# Nanobody design against major sperm protein

Target, major sperm protein from Trichuris: MAAQDEVKTQPDKRFSFNAPYSKDQVYAIRLTDDGPKPVMWTIQSTAPDRIKFSAENGYLPPTESTNVTVTLNPFEFKDGLNDRFNIEWINVPDDGPKAFDMEYMQKCDVIKKKVITIHYNL

Starting nanobody, numbered sequentially along the chain: QVQLVESGGGSVQAGGSLRLSCAASGKTLDDYDMGWFRQAPGKEREGVAALNTFDGRTYYADSVKGRFTVSLDNAKNTVYLQMNSLKPEDTALYYCAAFNRTVVKKLLAENVDYWGQGTQVTVSA

Co-folded model of the target and the binder:
Amino acid sequence: MAAQDEVKTQPDKRFSFNAPYSKDQVYAIRLTDDGPKPVMWTIQSTAPDRIKFSAENGYLPPTESTNVTVTLNPFEFKDGLNDRFNIEWINVPDDGPKAFDMEYMQKCDVIKKKVITIHYNL
Amino acid sequence: QVQLVESGGGSVQAGGSLRLSCAASGKTLDDYDMGWFRQAPGKEREGVAALNTFDGRTYYADSVKGRFTVSLDNAKNTVYLQMNSLKPEDTALYYCAAFNRTVVKKLLAENVDYWGQGTQVTVSA
């Protein structure tokens, strides 16, 4: 297994939202398959009640990118939140599925991950 | 880079309990899945227990299930292994492990990104 991460994200390590938190905010995270094999991916957050994604999973051929829209719903902001995005993926072998397949992904012994911290600007 | 330091090892009679600690420095443990491995003399290093820090799910080797509990204290940046009902077969060097790049599902040593130096547990009959 190669040591480098096949999935690159923009932003890379930190995703920011901005005050005030009284209306929907809409942003995007860009996922890129920077490896030689297709990937199946999922994205989740620690705050699914207020953070929504336009797609929670997908399939990326090599070198391709996708933008996932991130919507933050209104909420009562409190200091000390420790929210994160968790992105998980597998490399799809040549004889594997040609589209996202949750059951296939869940059977894999090795699932890669990347955690992105969420910053709430004041 | 996270650095992991285990403590809490020692000698105990069969049926006893020990609590291992793994203190982390450099980074918070929230970003890592965490695990415990052990190695008895002449044997391969084996996975014991693990915690997925994103969703809180835990995994245990069959040989320790029901006796060992893994937990995390975010305030102290420390992962614990509570070992109850210890058996002589539990005698080993115990290692703390962190998984930065993979989801912990199968306790495979090759997926570990960071290792502690180990703490010895000895269980006498």

All structures here are computer models, and the effects on binding are predicted from them rather than measured.

## Trial 1: T102S

With T102S in CDR3, predicted binding is weaker, so the starting nanobody remains the working design. The binder's Thr102 only grazes target residues Val110 to Lys113, and the serine variant cannot be placed reliably. Such light contacts do not explain the loss, though threonine's methyl group may help shape the loop.

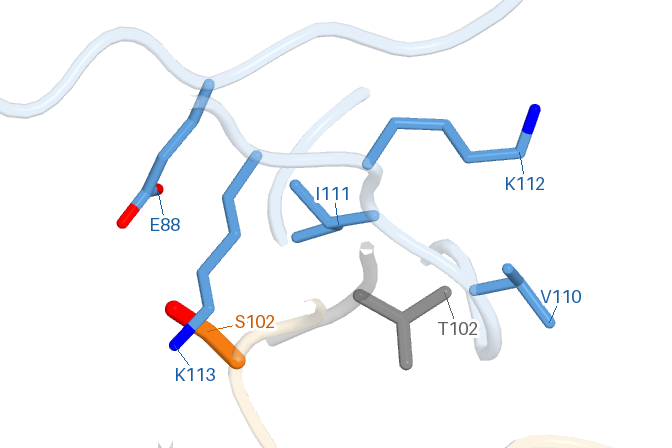
T102S laid onto the earlier pose near target Glu88 and Val110 to Lys113, with the old side chain gray, the new one orange and target residues blue. Throughout, dashed lines are the polar contacts of just the one model drawn; the text counts only contacts that most of the models share.

## Trial 2: K105P

The CDR3 replacement K105P lowers predicted affinity and is dropped. The binder's Lys105 hydrogen-bonds to the target backbone at Gln106 and Cys108 and rests against Ile111, whereas the variant has no dependable pose. Proline cannot donate hydrogen bonds and also restricts the backbone, either of which could matter.

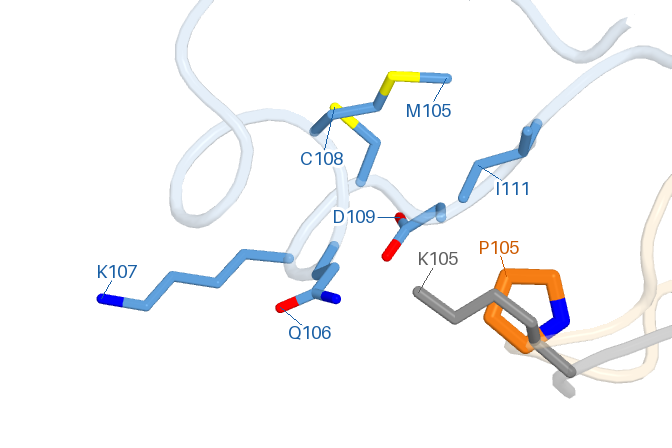
K105P beside target Gln106, Lys107, Cys108, Asp109 and Ile111.

## Trial 3: F54S

F54S, in CDR2, gives a much poorer predicted binder and is not kept. The binder's Phe54 lies across target Gln44, Ser45, Thr46 and Asn86. With serine, no clear binding position emerges. Although this patch is polar, it appears to favor a broad ring over a small hydroxyl side chain.

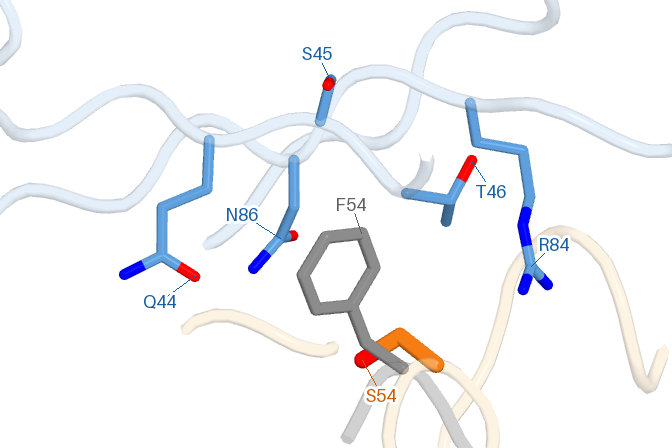
F54S laid onto the earlier pose, with target Gln44, Ser45, Thr46, Arg84 and Asn86.

## Trial 4: D31T, N100Q, V104T

When D31T in CDR1 joins N100Q and V104T in CDR3, the modelled interface improves, and this variant becomes the working design. The old residues make only light or unsteady contact. Now Thr31 sits against target Val115, and Gln100 forms a main-chain hydrogen bond with target Lys113. Thr104, shaped like valine but carrying a hydroxyl, touches target Ile111 and hydrogen-bonds to the target backbone at Cys108 and Asp109.

The pose also shifts. Target Arg84 gains contacts with binder Thr53 and Phe54 but loses its salt bridge to binder Asp30, and binder Arg101 gives up its main-chain bond to target Lys113. No single replacement can be credited with the gain.

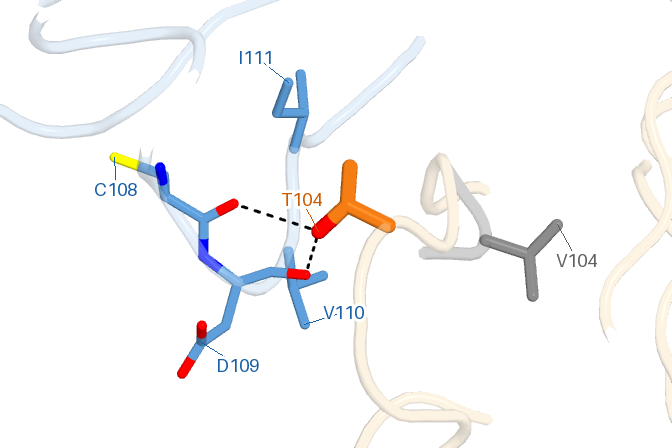
V104T, with the old binder laid onto the new pose, beside target Cys108 to Ile111.

## Trial 5: R101D

Predicted affinity falls sharply with R101D in CDR3, and the working design stands. The binder's Arg101 leans on target Val110 and Lys112, while the aspartate variant has no reliable placement. Despite the nearby lysine, a short carboxylate is probably a poor substitute for the hydrocarbon part of arginine.

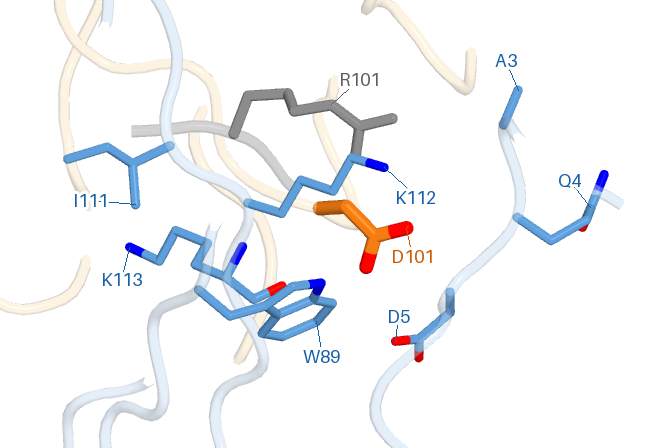
R101D laid onto the earlier pose, near target Asp5, Ile111, Lys112 and Lys113.

## Trial 6: F54H, T102I, T104S

Combining F54H, T102I and T104S makes predicted binding much weaker, and none is retained. In the working design, Thr102 hydrogen-bonds to target Glu88 and pairs with the main chain of target Ile111. Isoleucine removes its hydroxyl, histidine makes the ring at binder position 54 smaller and more polar, and serine removes the methyl of Thr104. The variant's pose is uncertain, and these effects cannot be separated.

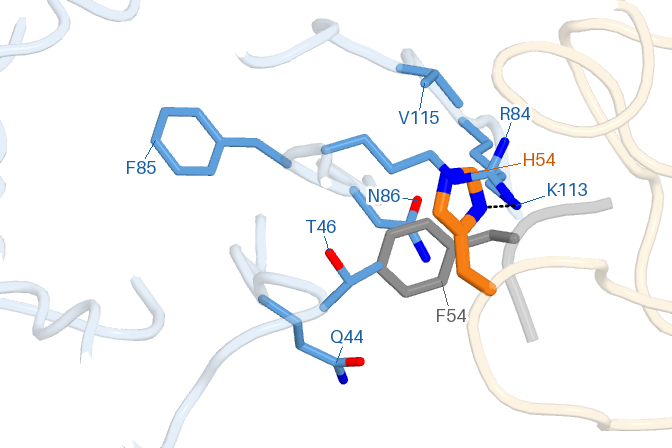
F54H among target Gln44, Thr46, Arg84, Phe85 and Asn86.

## Trial 7: D30V, R57I, N111I

With D30V, R57I and N111I, one in each CDR, the modelled interface deteriorates markedly, and all three are discarded. The old residues only skim the target. Binder Val30 and Ile111 do likewise, while Ile57 loses arginine's faint contact with target Glu88.

The binder shifts, and the main-chain bond to target Lys113 passes from Gln100 back to Arg101. Peripheral residues may therefore influence the whole pose, though their own contacts explain little.

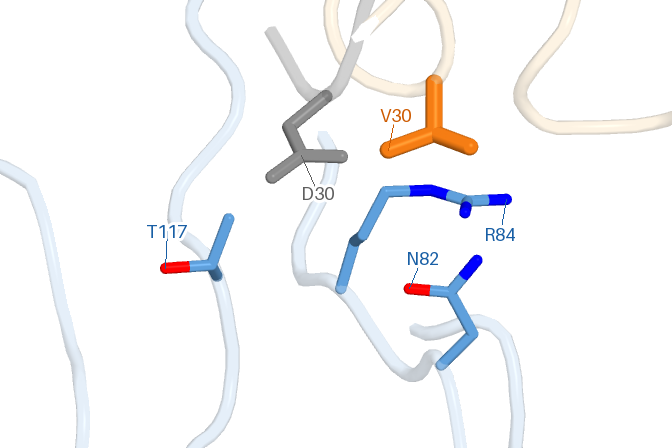
D30V near target Asn82, Arg84 and Thr117.

## Trial 8: Q100W

The CDR3 variant Q100W is a far poorer predicted binder, so glutamine stays. The binder's Gln100 bonds to target Lys113 backbone to backbone. Tryptophan could in principle do the same, yet it yields no trustworthy pose. Its bulk may keep the two chains apart.

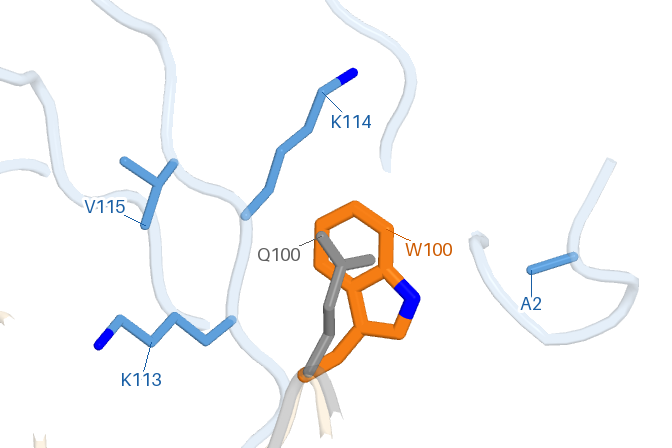
Q100W beside target Ala2, Lys113, Lys114 and Val115.

## Trial 9: R57S, T104I, L108R

Predicted affinity is much lower with R57S, T104I and L108R, which are set aside. Binder Arg57 and Leu108 only brush target Glu88 and Val110, respectively, whereas Thr104 hydrogen-bonds to the target backbone. Losing that hydroxyl is a plausible cause, but the replacements come together and the new contacts are unresolved.

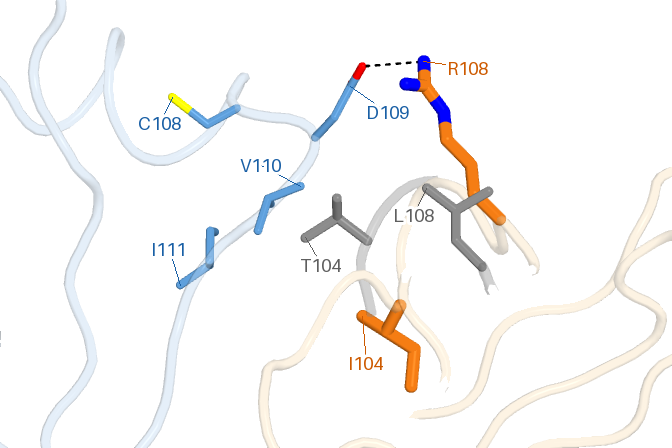
T104I and L108R beside target Cys108 to Ile111.

## Trial 10: N52L, F54I, K105M

N52L and F54I in CDR2, together with K105M in CDR3, leave predicted binding far weaker and are not adopted. In the working design, Asn52 hydrogen-bonds to target Lys113, while Lys105 bonds to the backbone of target Lys107 and forms a salt bridge with target Asp109. Leucine and methionine lack those polar groups, and the Phe54 ring goes too. Any of these losses could explain why the variant finds no convincing pose.

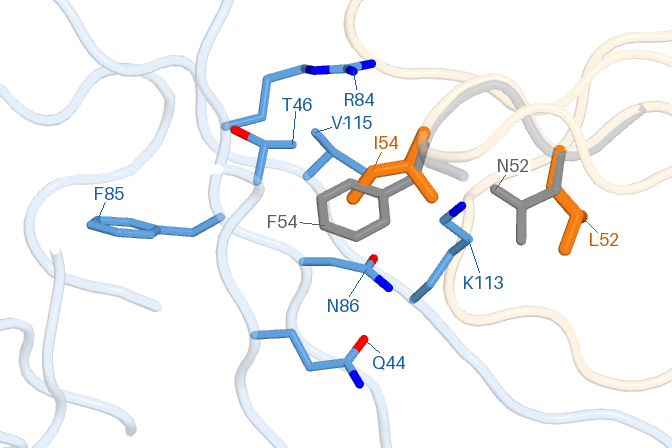
F54I and N52L laid onto the earlier pose, near target Gln44, Arg84, Asn86 and Lys113.

## Trial 11: R57Y

On its own, R57Y in CDR2 makes predicted affinity fall steeply, and arginine is retained. The binder's Arg57 has only marginal contact with target Glu88, and the variant cannot be positioned with confidence. The contacts do not account for so large a loss. Attraction to the glutamate may matter, or the rigid ring may fit badly.

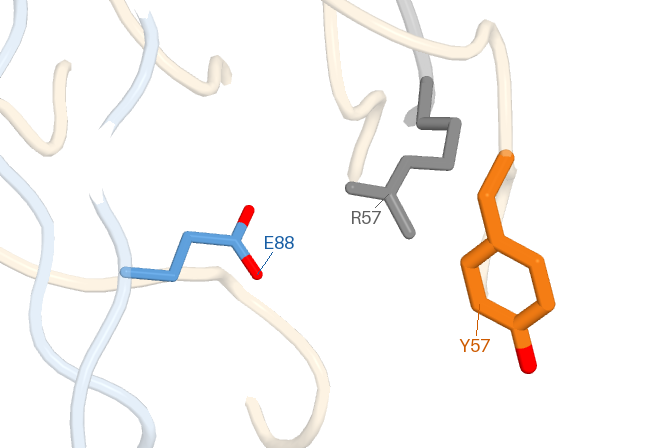
R57Y next to target Glu88.

## Trial 12: R101W, T102M, T104H

The CDR3 replacements R101W, T102M and T104H produce a much poorer predicted binder, leaving the working design unchanged. The old residues follow the target from Cys108 to Lys112, with both threonines making hydrogen bonds. The variant has no settled pose, perhaps because it loses both hydroxyls and crowds a closely fitted stretch.

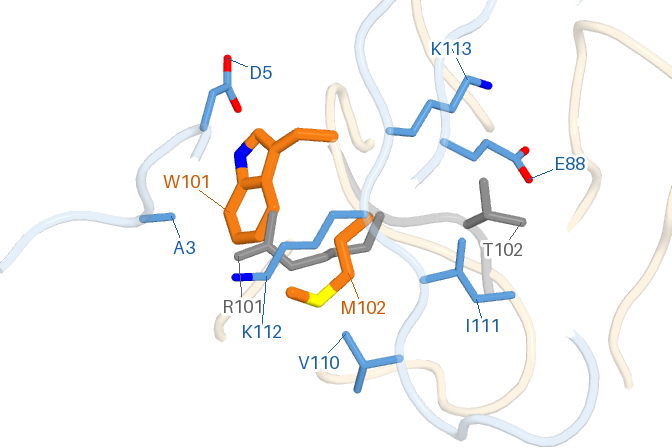
R101W and T102M near target Glu88 and Val110 to Lys113.

## Trial 13: D30S, F54L, T104I

Predicted binding is weaker with D30S, F54L and T104I, and the set is dropped. The binder moves, and its Ser30 makes a backbone hydrogen bond with target Arg84. Leu54, however, reaches only target Gln44 and Asn86, while Ile104 has no lasting contact in place of threonine's bonds to target Cys108 and Asp109. These losses probably outweigh the gains.

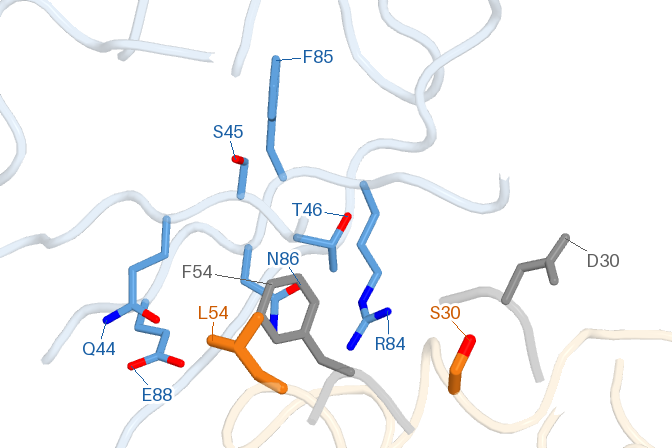
F54L and D30S with target Gln44 to Thr46 and Arg84 to Asn86.

## Trial 14: F54E, T102N, K105Y

The modelled interface deteriorates severely under F54E, T102N and K105Y, so none is carried forward. A charge replaces the binder's Phe54 ring, the hydrogen-bond partner of target Glu88 changes shape, and target Asp109 loses a positive partner. Without a reliable pose, the share of each is unknown.

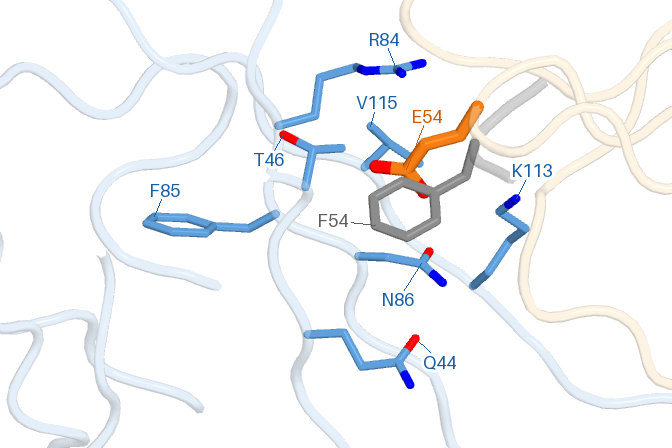
F54E laid onto the earlier pose, among target Gln44, Thr46, Arg84 and Asn86.

## Trial 15: T102K

T102K gives much lower predicted affinity, and threonine stays. The binder's Thr102 bonds to target Glu88 and lies against target Ile111. Lysine might seem a natural partner for the glutamate, but no credible pose results. Together with T102S, this suggests that threonine's compact, branched shape matters.

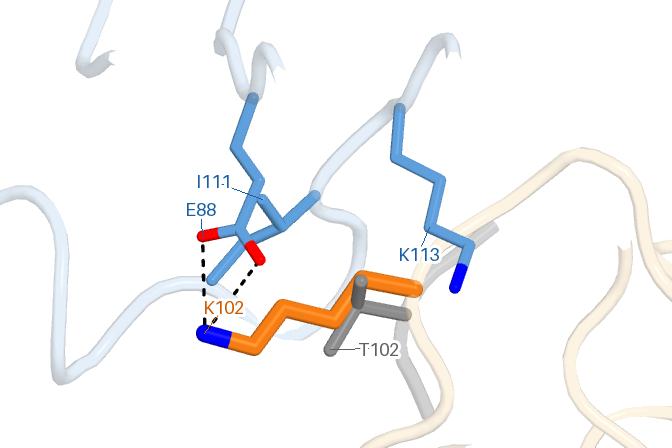
T102K beside target Glu88, Ile111 and Lys113.

## Trial 16: D30V, F54Y, R101E

With D30V, F54Y and R101E, predicted binding is far weaker, and the working design is kept. Binder Asp30 lies at the edge of the interface, but Phe54 and Arg101 both press against the target. The variant's contacts are uncertain. An acid at position 101 echoes R101D, although the valine or tyrosine's added hydroxyl could also contribute.

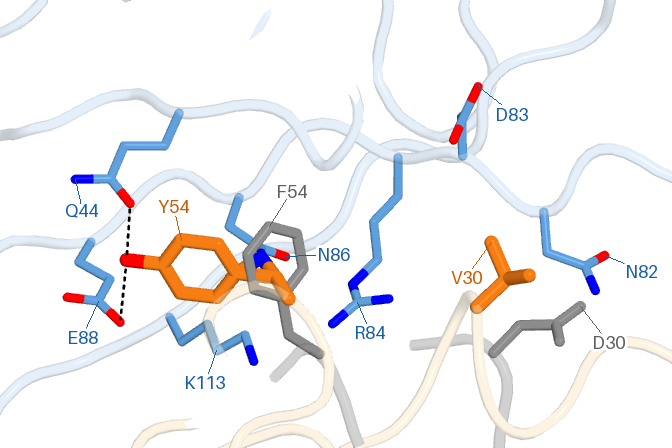
F54Y and D30V near target Gln44, Asn82, Arg84 and Asn86.

## Trial 17: D30N

Predicted affinity falls with D30N in CDR1, so aspartate remains. Binder Asn30 rests on target Arg84 and makes a backbone hydrogen bond with it, where Asp30 hardly reaches it. Yet the pose shifts, and binder Thr53 and Phe54 lose their contacts with that arginine. The local gain seems to cost more elsewhere, and losing the negative charge may also count.

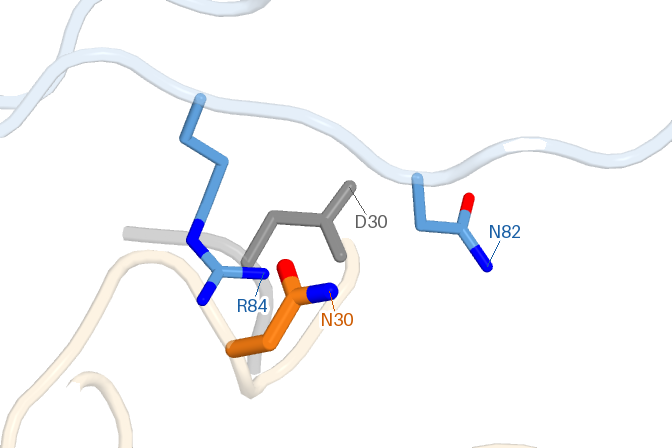
D30N, with the old binder laid onto the new pose, beside target Asn82 and Arg84.

## Trial 18: R101V

Predicted affinity rises with R101V in CDR3, which enters the working design. Binder Val101 lies against target Val110 and Lys112 just as arginine does, so the contacts alone do not explain the gain. Valine may keep the nonpolar packing while removing a positive charge near the lysine, and its branching may suit an extended backbone.

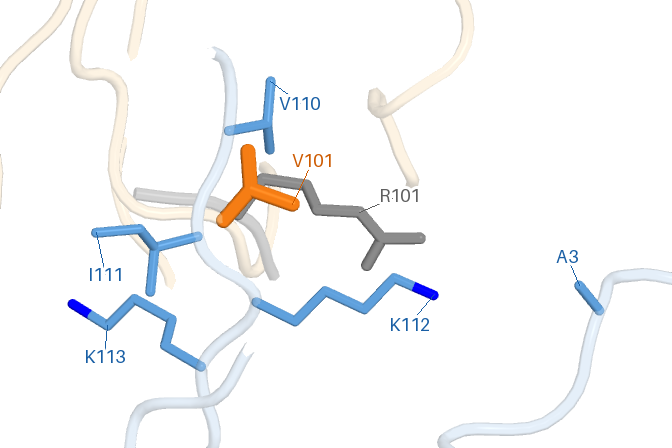
R101V beside target Ala3 and Val110 to Lys113.

## The resulting design

The best design overall carries D31T, N100Q, R101V and V104T: QVQLVESGGGSVQAGGSLRLSCAASGKTLDTYDMGWFRQAPGKEREGVAALNTFDGRTYYADSVKGRFTVSLDNAKNTVYLQMNSLKPEDTALYYCAAFQVTVTKKLLAENVDYWGQGTQVTVSA

It is a far better predicted binder than the starting nanobody, and its interface is modelled with moderate confidence.

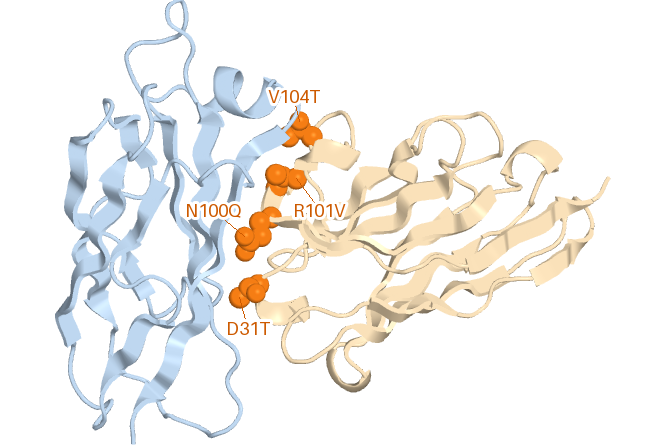
The whole final complex, with the target pale blue, the binder pale orange and side chains that differ from the start as orange spheres.

## What the target wants from a binder

The predictions favor a CDR3 that runs along the target's Val110 to Lys113 strand, held by main-chain bonds from Gln100 and Thr102. Compact, branched side chains suit this stretch: Val101 against target Val110 and Lys112, Thr102 bonding to target Glu88, and Thr104 bonding to the target backbone at Cys108 and Asp109. In CDR2, they favor Phe54, whose ring covers target Gln44 to Thr46 and Arg84 to Asn86.

Around this core, the model pairs binder Asp33 and Asn52 with target Lys113, binder Arg57 with target Glu88, and binder Lys105 with target Asp109. In CDR1, Asp30 hydrogen-bonds to target Asn82 and Thr31 touches target Val115.

Single replacements in the binder argue against asparagine at 30, serine at 54, tyrosine at 57, tryptophan at 100, aspartate at 101, serine or lysine at 102, and proline at 105. Replacing Thr104 also looks unfavorable for predicted binding, though that evidence comes only from combined replacements.